Client: The target is the putative ATP-dependent RNA helicase TDRD12 from Bombyx mori: LSKPKICWSQNKNTVKLKILIAGIEDYKLKIEDRAVAFSANHCDVEYGFKLELYGVVDVNKSRHSNKGQYVLVTMTKLMCRNWLALT

The starting antibody Fv is: VH: QVQLVQSGAEVKKPGASVKVSCKAFGYTFTGHWMHWVRQAPGQGLEWVGMINPNEGFTKYAQKFQGRVTMTRDTSISTAYMELSRLRSDDTAVYYCARWDEKMEFGAFDVWGQGTMVTVSS VL: DIQMTQSPSSVSASVGDRVTIACRASQIISSHLNWYQQRPGKAPQLLIYASSSLQSGVPSRFSGSGSGTDFTLTINSLQPEDFATYYCQQESWVPYTFGGGTKLEIK

Backbone model:
Amino acid sequence: LSKPKICWSQNKNTVKLKILIAGIEDYKLKIEDRAVAFSANHCDVEYGFKLELYGVVDVNKSRHSNKGQYVLVTMTKLMCRNWLALT
Amino acid sequence: QVQLVQSGAEVKKPGASVKVSCKAFGYTFTGHWMHWVRQAPGQGLEWVGMINPNEGFTKYAQKFQGRVTMTRDTSISTAYMELSRLRSDDTAVYYCARWDEKMEFGAFDVWGQGTMVTVSS
Amino acid sequence: DIQMTQSPSSVSASVGDRVTIACRASQIISSHLNWYQQRPGKAPQLLIYASSSLQSGVPSRFSGSGSGTDFTLTINSLQPEDFATYYCQQESWVPYTFGGGTKLEIK
Repeated sequence: LSKPKICWSQNKNTVKLKILIAGIEDYKLKIEDRAVAFSANHCDVEYGFKLELYGVVDVNKSRHSNKGQYVLVTMTKLMCRNWLALT
Repeated sequence: QVQLVQSGAEVKKPGASVKVSCKAFGYTFTGHWMHWVRQAPGQGLEWVGMINPNEGFTKYAQKFQGRVTMTRDTSISTAYMELSRLRSDDTAVYYCARWDEKMEFGAFDVWGQGTMVTVSS
Repeated sequence: DIQMTQSPSSVSASVGDRVTIACRASQIISSHLNWYQQRPGKAPQLLIYASSSLQSGVPSRFSGSGSGTDFTLTINSLQPEDFATYYCQQESWVPYTFGGGTKLEIK
């Protein structure tokens, strides 16, 4: 199971995760209070990961989208403060 | 200066194919995805698809899947879009457009001049 | 697919007027909304990206606002060169989609 490259950034309110797989057609993404899980089959390669997040996110205010060049995950923090790391 | 220059107008009969070229100037061709957008006469804009010029990877809008092929030649900084089995409703101006991304936001910051493709019997 | 609805489809205005153009997405796109200007017979040109960020070289009389599903483009103190068609475009989810356009005509 291959791990895709990821990048992340934050402000006090949100954490943004870019999953750097271009041209993906279908993927599964699950956002939980303190975890995010990703899986996809792309170009005969199976990708996946599960991250245990540093802080707690509001699942109902968290979203994701397929931008074509990558998958963007936007997670709203439950506590409005900077995290020391992603995980 | 950044510029995209497209091939000239084409007149085709139904059932034929057309291949439009888009030559890039003034920037690193492989550093930006290239997209194609069309506009039927008197109508709005419609996304056709995109190509990663570095790897050649493509994604097409569903309605064009199976009829459109996007390619590139990095040695001459040129992208191509070929549309087959042409129909009269494919009559449109076809634009190439460079995708520029700042953080998580992107836009078509440079457009070619457009190529009119007319499909008539 | 995300449907983008623009209103009005056309507007007549005079030089010096203020014009507001609306764009609505069929689902939340956060601030992933761009505005383009198209003069007759020309390719579109980028005006605003990320809902409210002005592209380099675009006059400050253009401004954008909105987030989520509802967006506006505002042109303050219209100039003769502003008479054109304006399109919004979402870049949240492929396929990228455009609004139907708003034609701005001289009164």

Consultant: All structures and changes in binding here are predictions, not measurements.

Client: Does L:p.Trp93Ser, numbering sequentially along each chain, make the binder less effective?

Consultant: No, it is predicted to be about equally effective, so the start remains the reference. In CDR-L3, L:Trp93 rests against target Ser65 and Asn66, which serine only grazes. The large ring seems dispensable here.

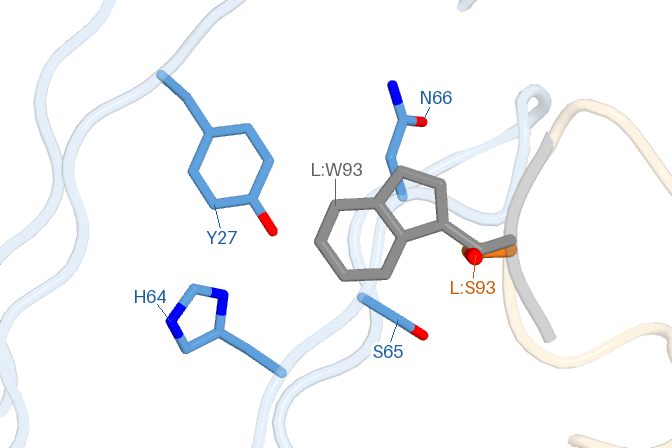
L:p.Trp93Ser, old side chain gray and new orange, with target Tyr27, His64, Ser65 and Asn66 in blue. Each close-up shows one of several predicted models, with close polar atoms joined by dashes; the text counts only contacts that most of the models share.

Client: Is H:p.Phe57Thr/p.Glu104Gln expected to increase affinity?

Consultant: No; a large decrease is expected. H:Phe57 in CDR-H2 covers target Ala22, Gly23 and His42, while H:Glu104 in CDR-H3 forms a salt bridge with target Lys16. The mutant has no reliable pose; losing the ring, the charge or both could be responsible.

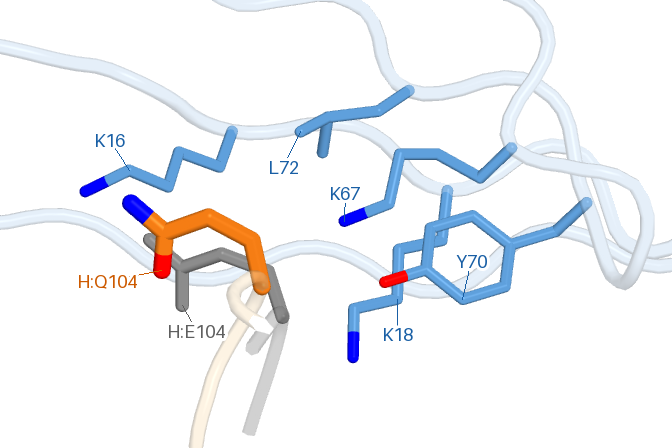
H:p.Glu104Gln with target Lys16, Lys67 and Leu72.

Client: Is L:p.Val94Ser neutral for binding?

Consultant: No, it is predicted to be highly detrimental. L:Val94 in CDR-L3 makes a backbone-to-backbone hydrogen bond with target Asn66 and lies against Gly68. The mutant cannot be placed confidently. Serine could make the same backbone bond, so the nonpolar side chain probably matters.

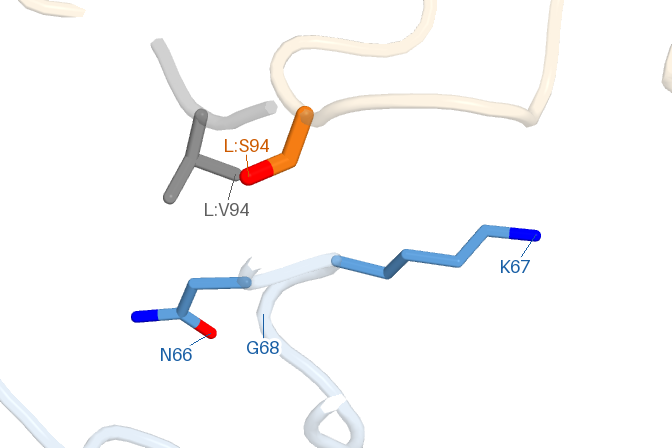
L:p.Val94Ser with target Asn66, Lys67 and Gly68.

Client: Might L:p.Ile28Asp/p.Val94Leu bind more poorly?

Consultant: No; it is expected to bind better and becomes the reference. L:Leu94 keeps valine's contacts with a larger nonpolar group. In CDR-L1, L:Ile28 leans on target Arg63, whereas aspartate finds no lasting partner. These contacts do not explain the gain.

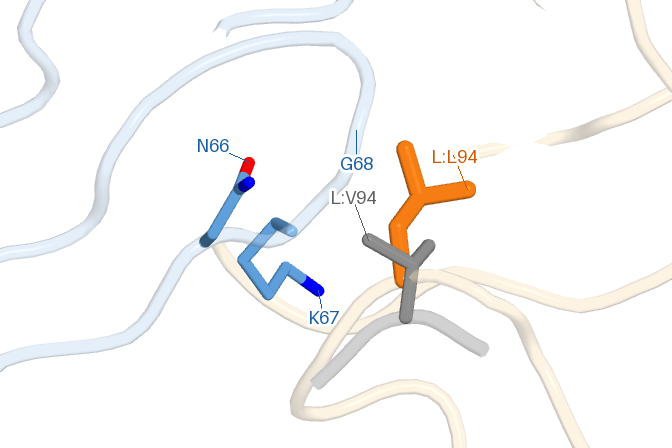
L:p.Val94Leu with target Asn66, Lys67 and Gly68.

Client: With H:p.Met50Thr/L:p.Ser30Glu, does the binder become less sticky?

Consultant: Yes, far less sticky in the prediction, with no dependable pose. H:Met50 in CDR-H2 sits against target Gly68, and L:Ser30 in CDR-L1 hydrogen-bonds to target Arg63. Threonine may be too short, or glutamate may fit badly despite its complementary charge.

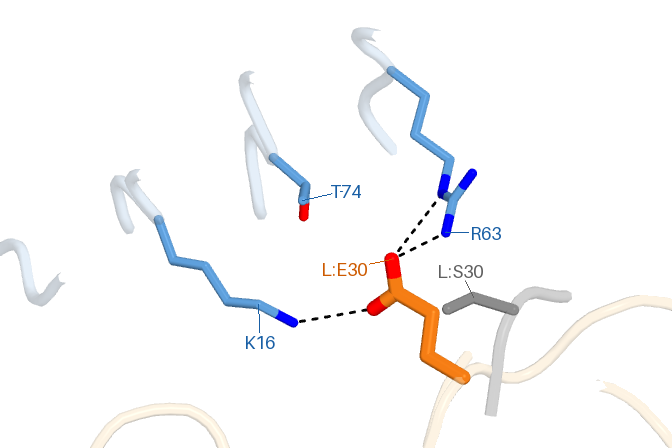
L:p.Ser30Glu with target Lys16, Arg63 and Thr74.

Client: Is L:p.Glu91Asp/p.Leu94Val worse at binding than the reference?

Consultant: Yes, it is predicted to be far worse, and its placement is uncertain. L:Glu91 in CDR-L3 forms a salt bridge with target Lys67, which the shorter aspartate may struggle to reach. The start accommodates L:Val94, so suspicion falls mainly on L:Asp91, though it is not tested alone.

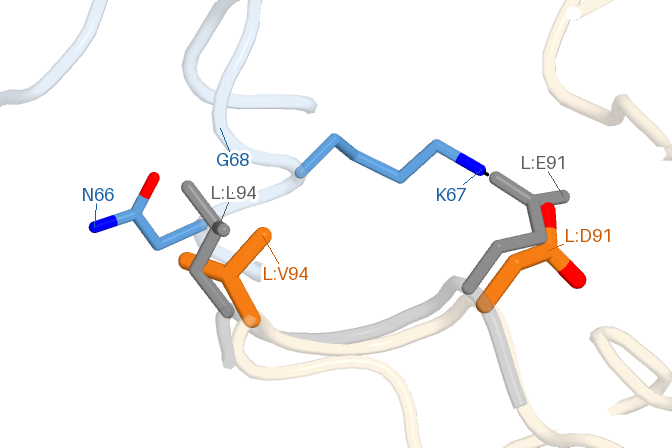
L:p.Glu91Asp/p.Leu94Val with target Asn66, Lys67 and Gly68.

Client: Does H:p.Trp99Thr/p.Met103Glu render the binder less effective?

Consultant: Yes, much less effective as modelled. In CDR-H3, H:Trp99 only brushes target Gln69, and H:Met103 has a backbone hydrogen bond with target Lys18. No convincing pose emerges for the mutant, and those modest contacts leave the size of the loss unexplained.

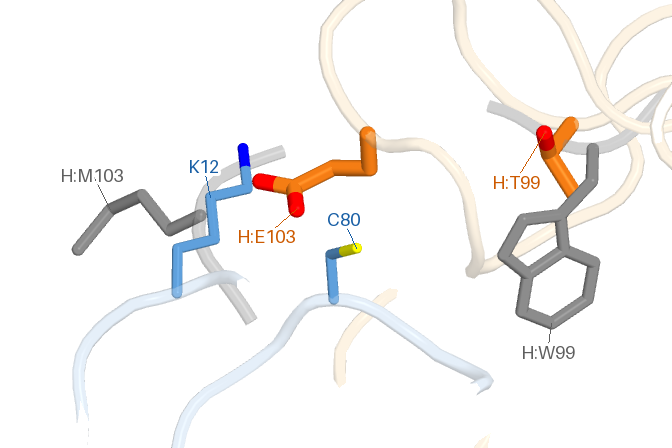
H:p.Trp99Thr/p.Met103Glu, the old binder overlaid on the new pose, with target Lys12 and Cys80.

Client: Is H:p.Met50Trp/L:p.His32Tyr expected to increase affinity?

Consultant: Yes, a large increase is expected, and this becomes the reference. Where methionine meets target Gly68, H:Trp50 spreads over the loop at target Ala22 and Gly23. L:Tyr32 in CDR-L1 lies against target Lys67, as histidine does. H:Lys59 gains a hydrogen bond to the target Gly23 backbone, although H:Glu101 loses its salt bridge to target Lys67. Better coverage of the loop plausibly helps, but both replacements may contribute.

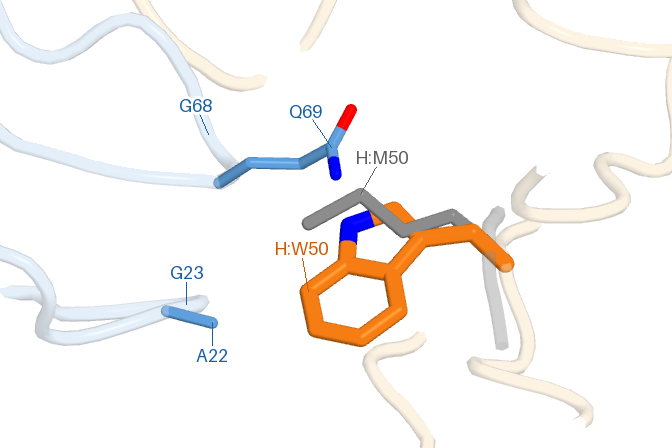
H:p.Met50Trp with target Ala22, Gly23, Gly68 and Gln69.

Client: Is H:p.Glu104Met/L:p.Tyr32Asp a neutral change?

Consultant: No, it is computed to be severely detrimental. H:Met104 gives up the salt bridge to target Lys16 and lies across Cys7, Trp8, Ser9, Lys16 and Lys18. L:Asp32 trades packing against target Lys67 for salt bridges with Lys16 and Arg63. The binder shifts, and H:Trp50 leaves target Ala22 and Gly23. The new charge pairs apparently cannot compensate.

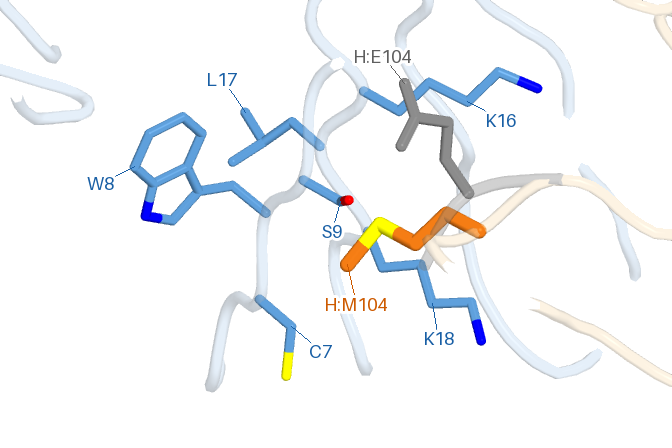
H:p.Glu104Met, the old binder overlaid on the new pose, with target Cys7, Trp8, Ser9, Lys16 and Lys18.

Client: Might H:p.Trp50Met/L:p.Tyr32Phe bind more poorly?

Consultant: Yes, much poorer binding is expected, without a trustworthy pose. The mutant removes both the indole over target Ala22 and Gly23 and the hydroxyl from the ring beside target Lys67. Either loss could matter.

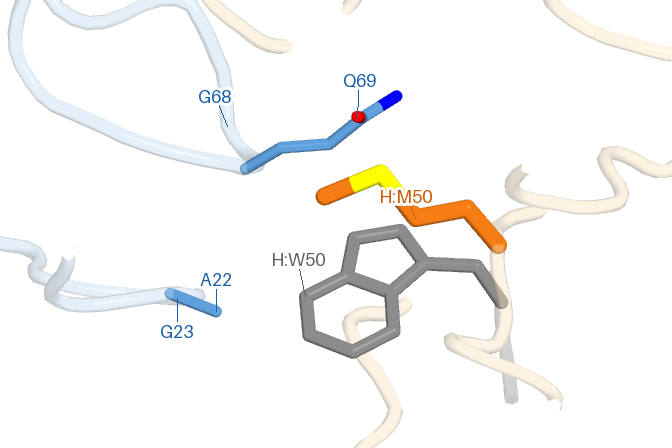
H:p.Trp50Met with target Ala22, Gly23, Gly68 and Gln69.

Client: With H:p.Glu104Asn/L:p.Trp93Gln, is the binder less sticky?

Consultant: Yes, it is predicted to be far less sticky, and its position is unresolved. Asparagine lacks the charge that pairs with target Lys16, and glutamine replaces a ring now touching target Tyr27, His64, Ser65 and Asn66. Since the start tolerates L:Ser93, the missing charge is the likelier cause, though the background differs.

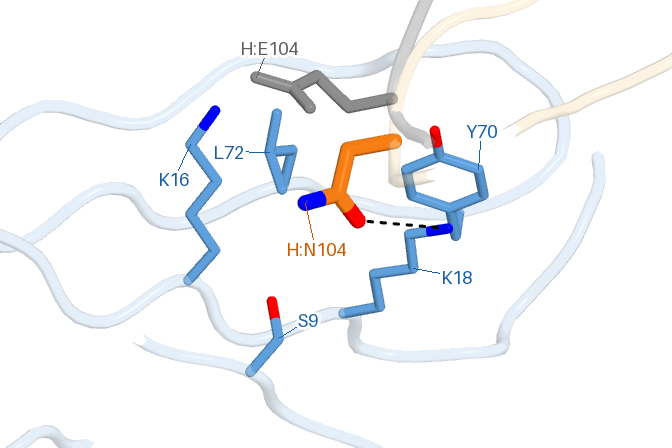
H:p.Glu104Asn with target Lys16, Lys18 and Leu72.

Client: Is H:p.Met103Trp/p.Glu104Asp worse at binding than the reference?

Consultant: No, it is predicted to be better, and both replacements carry forward. H:Trp103 keeps the backbone hydrogen bond with target Lys18, adds one with Tyr70, and covers the strand residues Trp8, Ser9, Lys16 and Lys18. H:Asp104 preserves glutamate's contacts, including the salt bridge to target Lys16. Broader packing with the charge intact probably explains the pair's advantage.

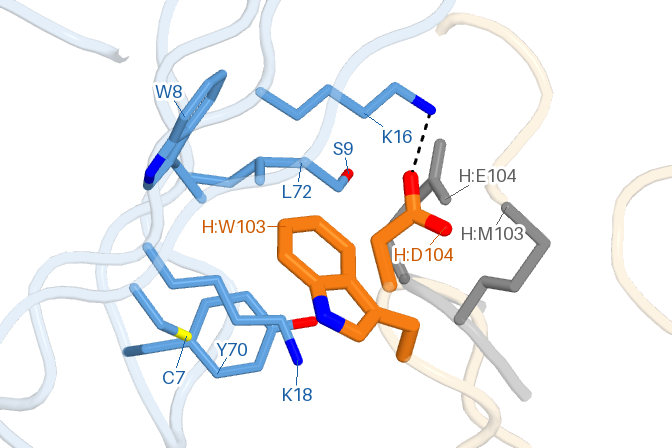
H:p.Met103Trp/p.Glu104Asp with target Trp8, Ser9, Lys16, Lys18, Tyr70 and Leu72.

Client: Does H:p.Trp50Met alone make the binder less effective?

Consultant: Yes, far less effective by prediction. Methionine merely skims target Lys67 and Gly68 instead of covering Ala22 and Gly23. The pose moves: H:Trp33 loses target Ala22 and H:Lys59 its bond to target Gly23, while new hydrogen bonds form to target Gln69. This isolates the value of H:Trp50, whose broad ring appears to hold its neighbours against the loop.

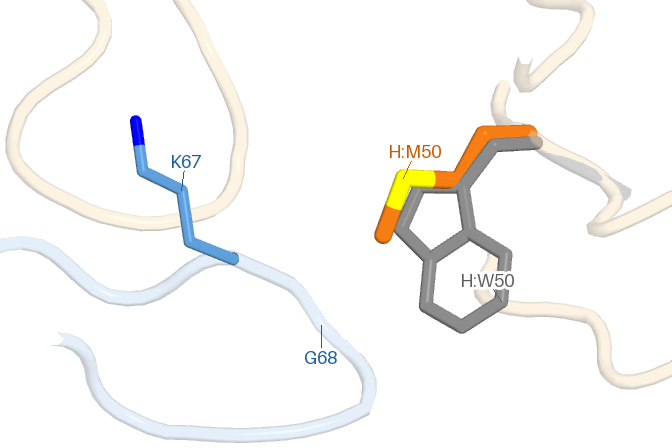
H:p.Trp50Met, the old binder overlaid on the new pose, with target Lys67 and Gly68.

Client: Is L:p.Ser92Asp expected to raise affinity?

Consultant: Yes, an increase is expected, making this the reference. In CDR-L3, L:Asp92 retains serine's backbone hydrogen bond with target Ser65, and adds a side-chain bond to it and a salt bridge with target Arg63. A short acid seems well matched to this polar, positively charged strand.

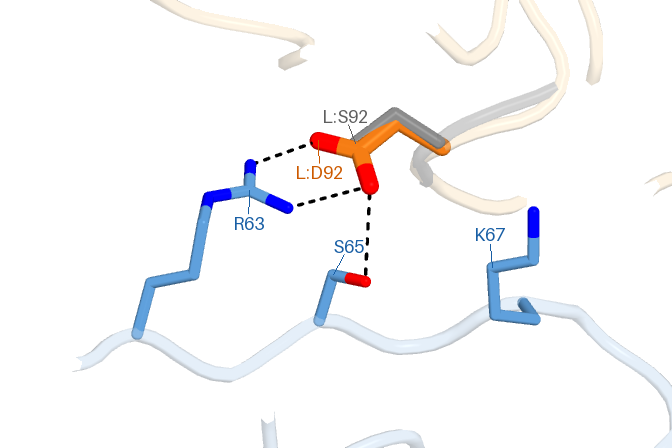
L:p.Ser92Asp with target Arg63, Ser65 and Lys67.

Client: Is H:p.Trp33Phe/L:p.Asp92His neutral as far as binding goes?

Consultant: No, it is predicted to be very detrimental, leaving no credible pose. Histidine cannot supply the negative charge facing target Arg63, and phenylalanine shrinks the CDR-H1 ring that meets target Ala22 and Gln69. Their effects cannot be separated.

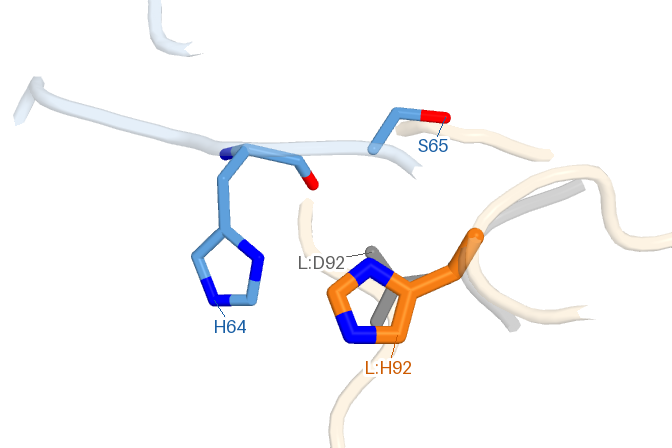
L:p.Asp92His, the old binder overlaid on the new pose, with target His64 and Ser65.

Client: Might H:p.Glu101Gln/L:p.Ser30Arg bind more poorly?

Consultant: Yes, poorer binding is expected. H:Gln101 in CDR-H3 keeps the hydrogen bond to target Tyr70 but loses the packing against it. L:Arg30 touches target Arg63, as serine does, but brings two positive charges together. Repulsion and lost packing may both contribute, despite a new salt bridge from L:Asp28 to target Arg63.

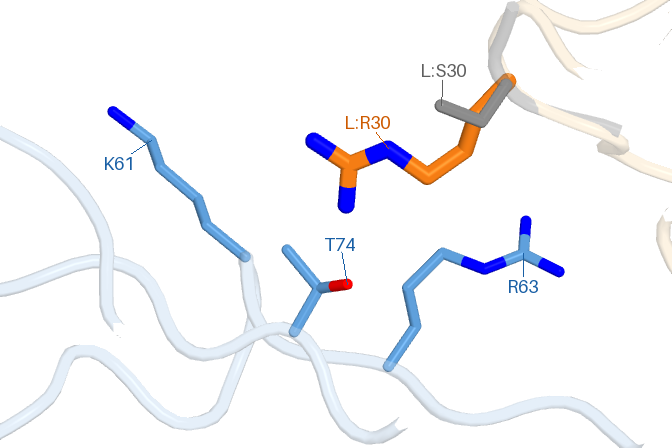
L:p.Ser30Arg with target Lys61, Arg63 and Thr74.

Client: With L:p.Ile29Val, does the binder become less sticky?

Consultant: No, it is modelled as about equally sticky, and the reference stays. Either side chain at this CDR-L1 position hardly reaches target Arg63, so trimming one carbon probably changes little.

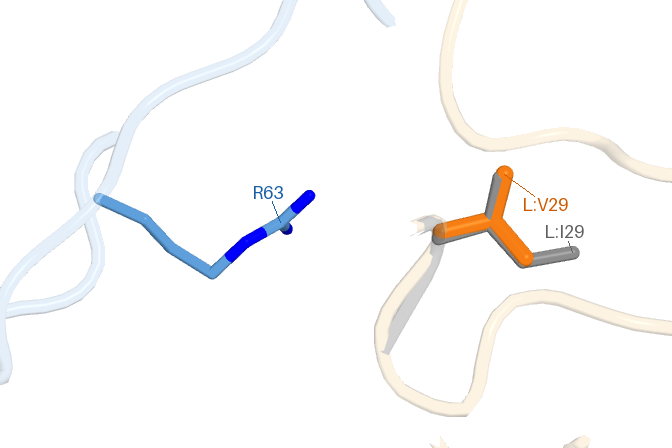
L:p.Ile29Val with target Arg63.

Client: Which design ranks highest overall?

Consultant: The one carrying H:p.Met50Trp/p.Met103Trp/p.Glu104Asp and L:p.Ile28Asp/p.His32Tyr/p.Ser92Asp/p.Val94Leu. It is predicted to bind far better than the start, with a confidently modelled interface: VH: QVQLVQSGAEVKKPGASVKVSCKAFGYTFTGHWMHWVRQAPGQGLEWVGWINPNEGFTKYAQKFQGRVTMTRDTSISTAYMELSRLRSDDTAVYYCARWDEKWDFGAFDVWGQGTMVTVSS VL: DIQMTQSPSSVSASVGDRVTIACRASQDISSYLNWYQQRPGKAPQLLIYASSSLQSGVPSRFSGSGSGTDFTLTINSLQPEDFATYYCQQEDWLPYTFGGGTKLEIK

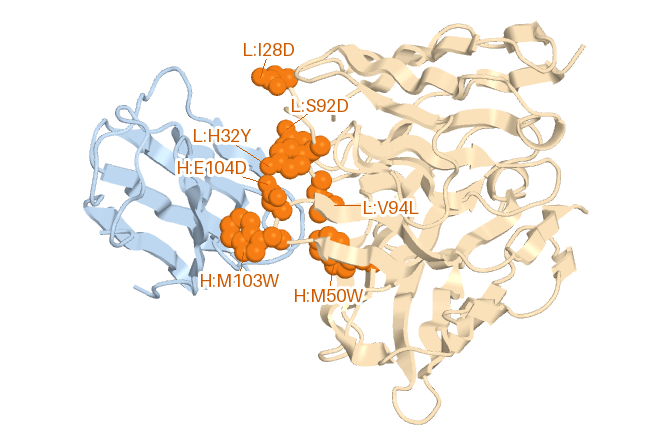
The whole final complex, target pale blue and binder pale orange, with side chains that differ from the start as orange spheres.

Client: What does this target want from a binder?

Consultant: The predictions favor acids facing its basic residues: H:Asp104 or glutamate at target Lys16, L:Glu91 at target Lys67, and L:Asp92 at target Arg63. They also favor broad rings, most clearly H:Trp50, which joins H:Trp33 and H:Phe57 over the target loops around Gly23 and Gly68. H:Trp103 across the strands and L:Tyr32 against target Lys67 fit that pattern, though each improves the design only as part of a pair. Beside target Gly68, they favor a nonpolar side chain such as L:Leu94.

They disfavor methionine in place of H:Trp50 and serine at light-chain position 94. Paired replacements also suggest avoiding an uncharged residue in place of H:Asp104 or L:Asp92, a shorter acid in place of L:Glu91, and a positive charge beside target Arg63.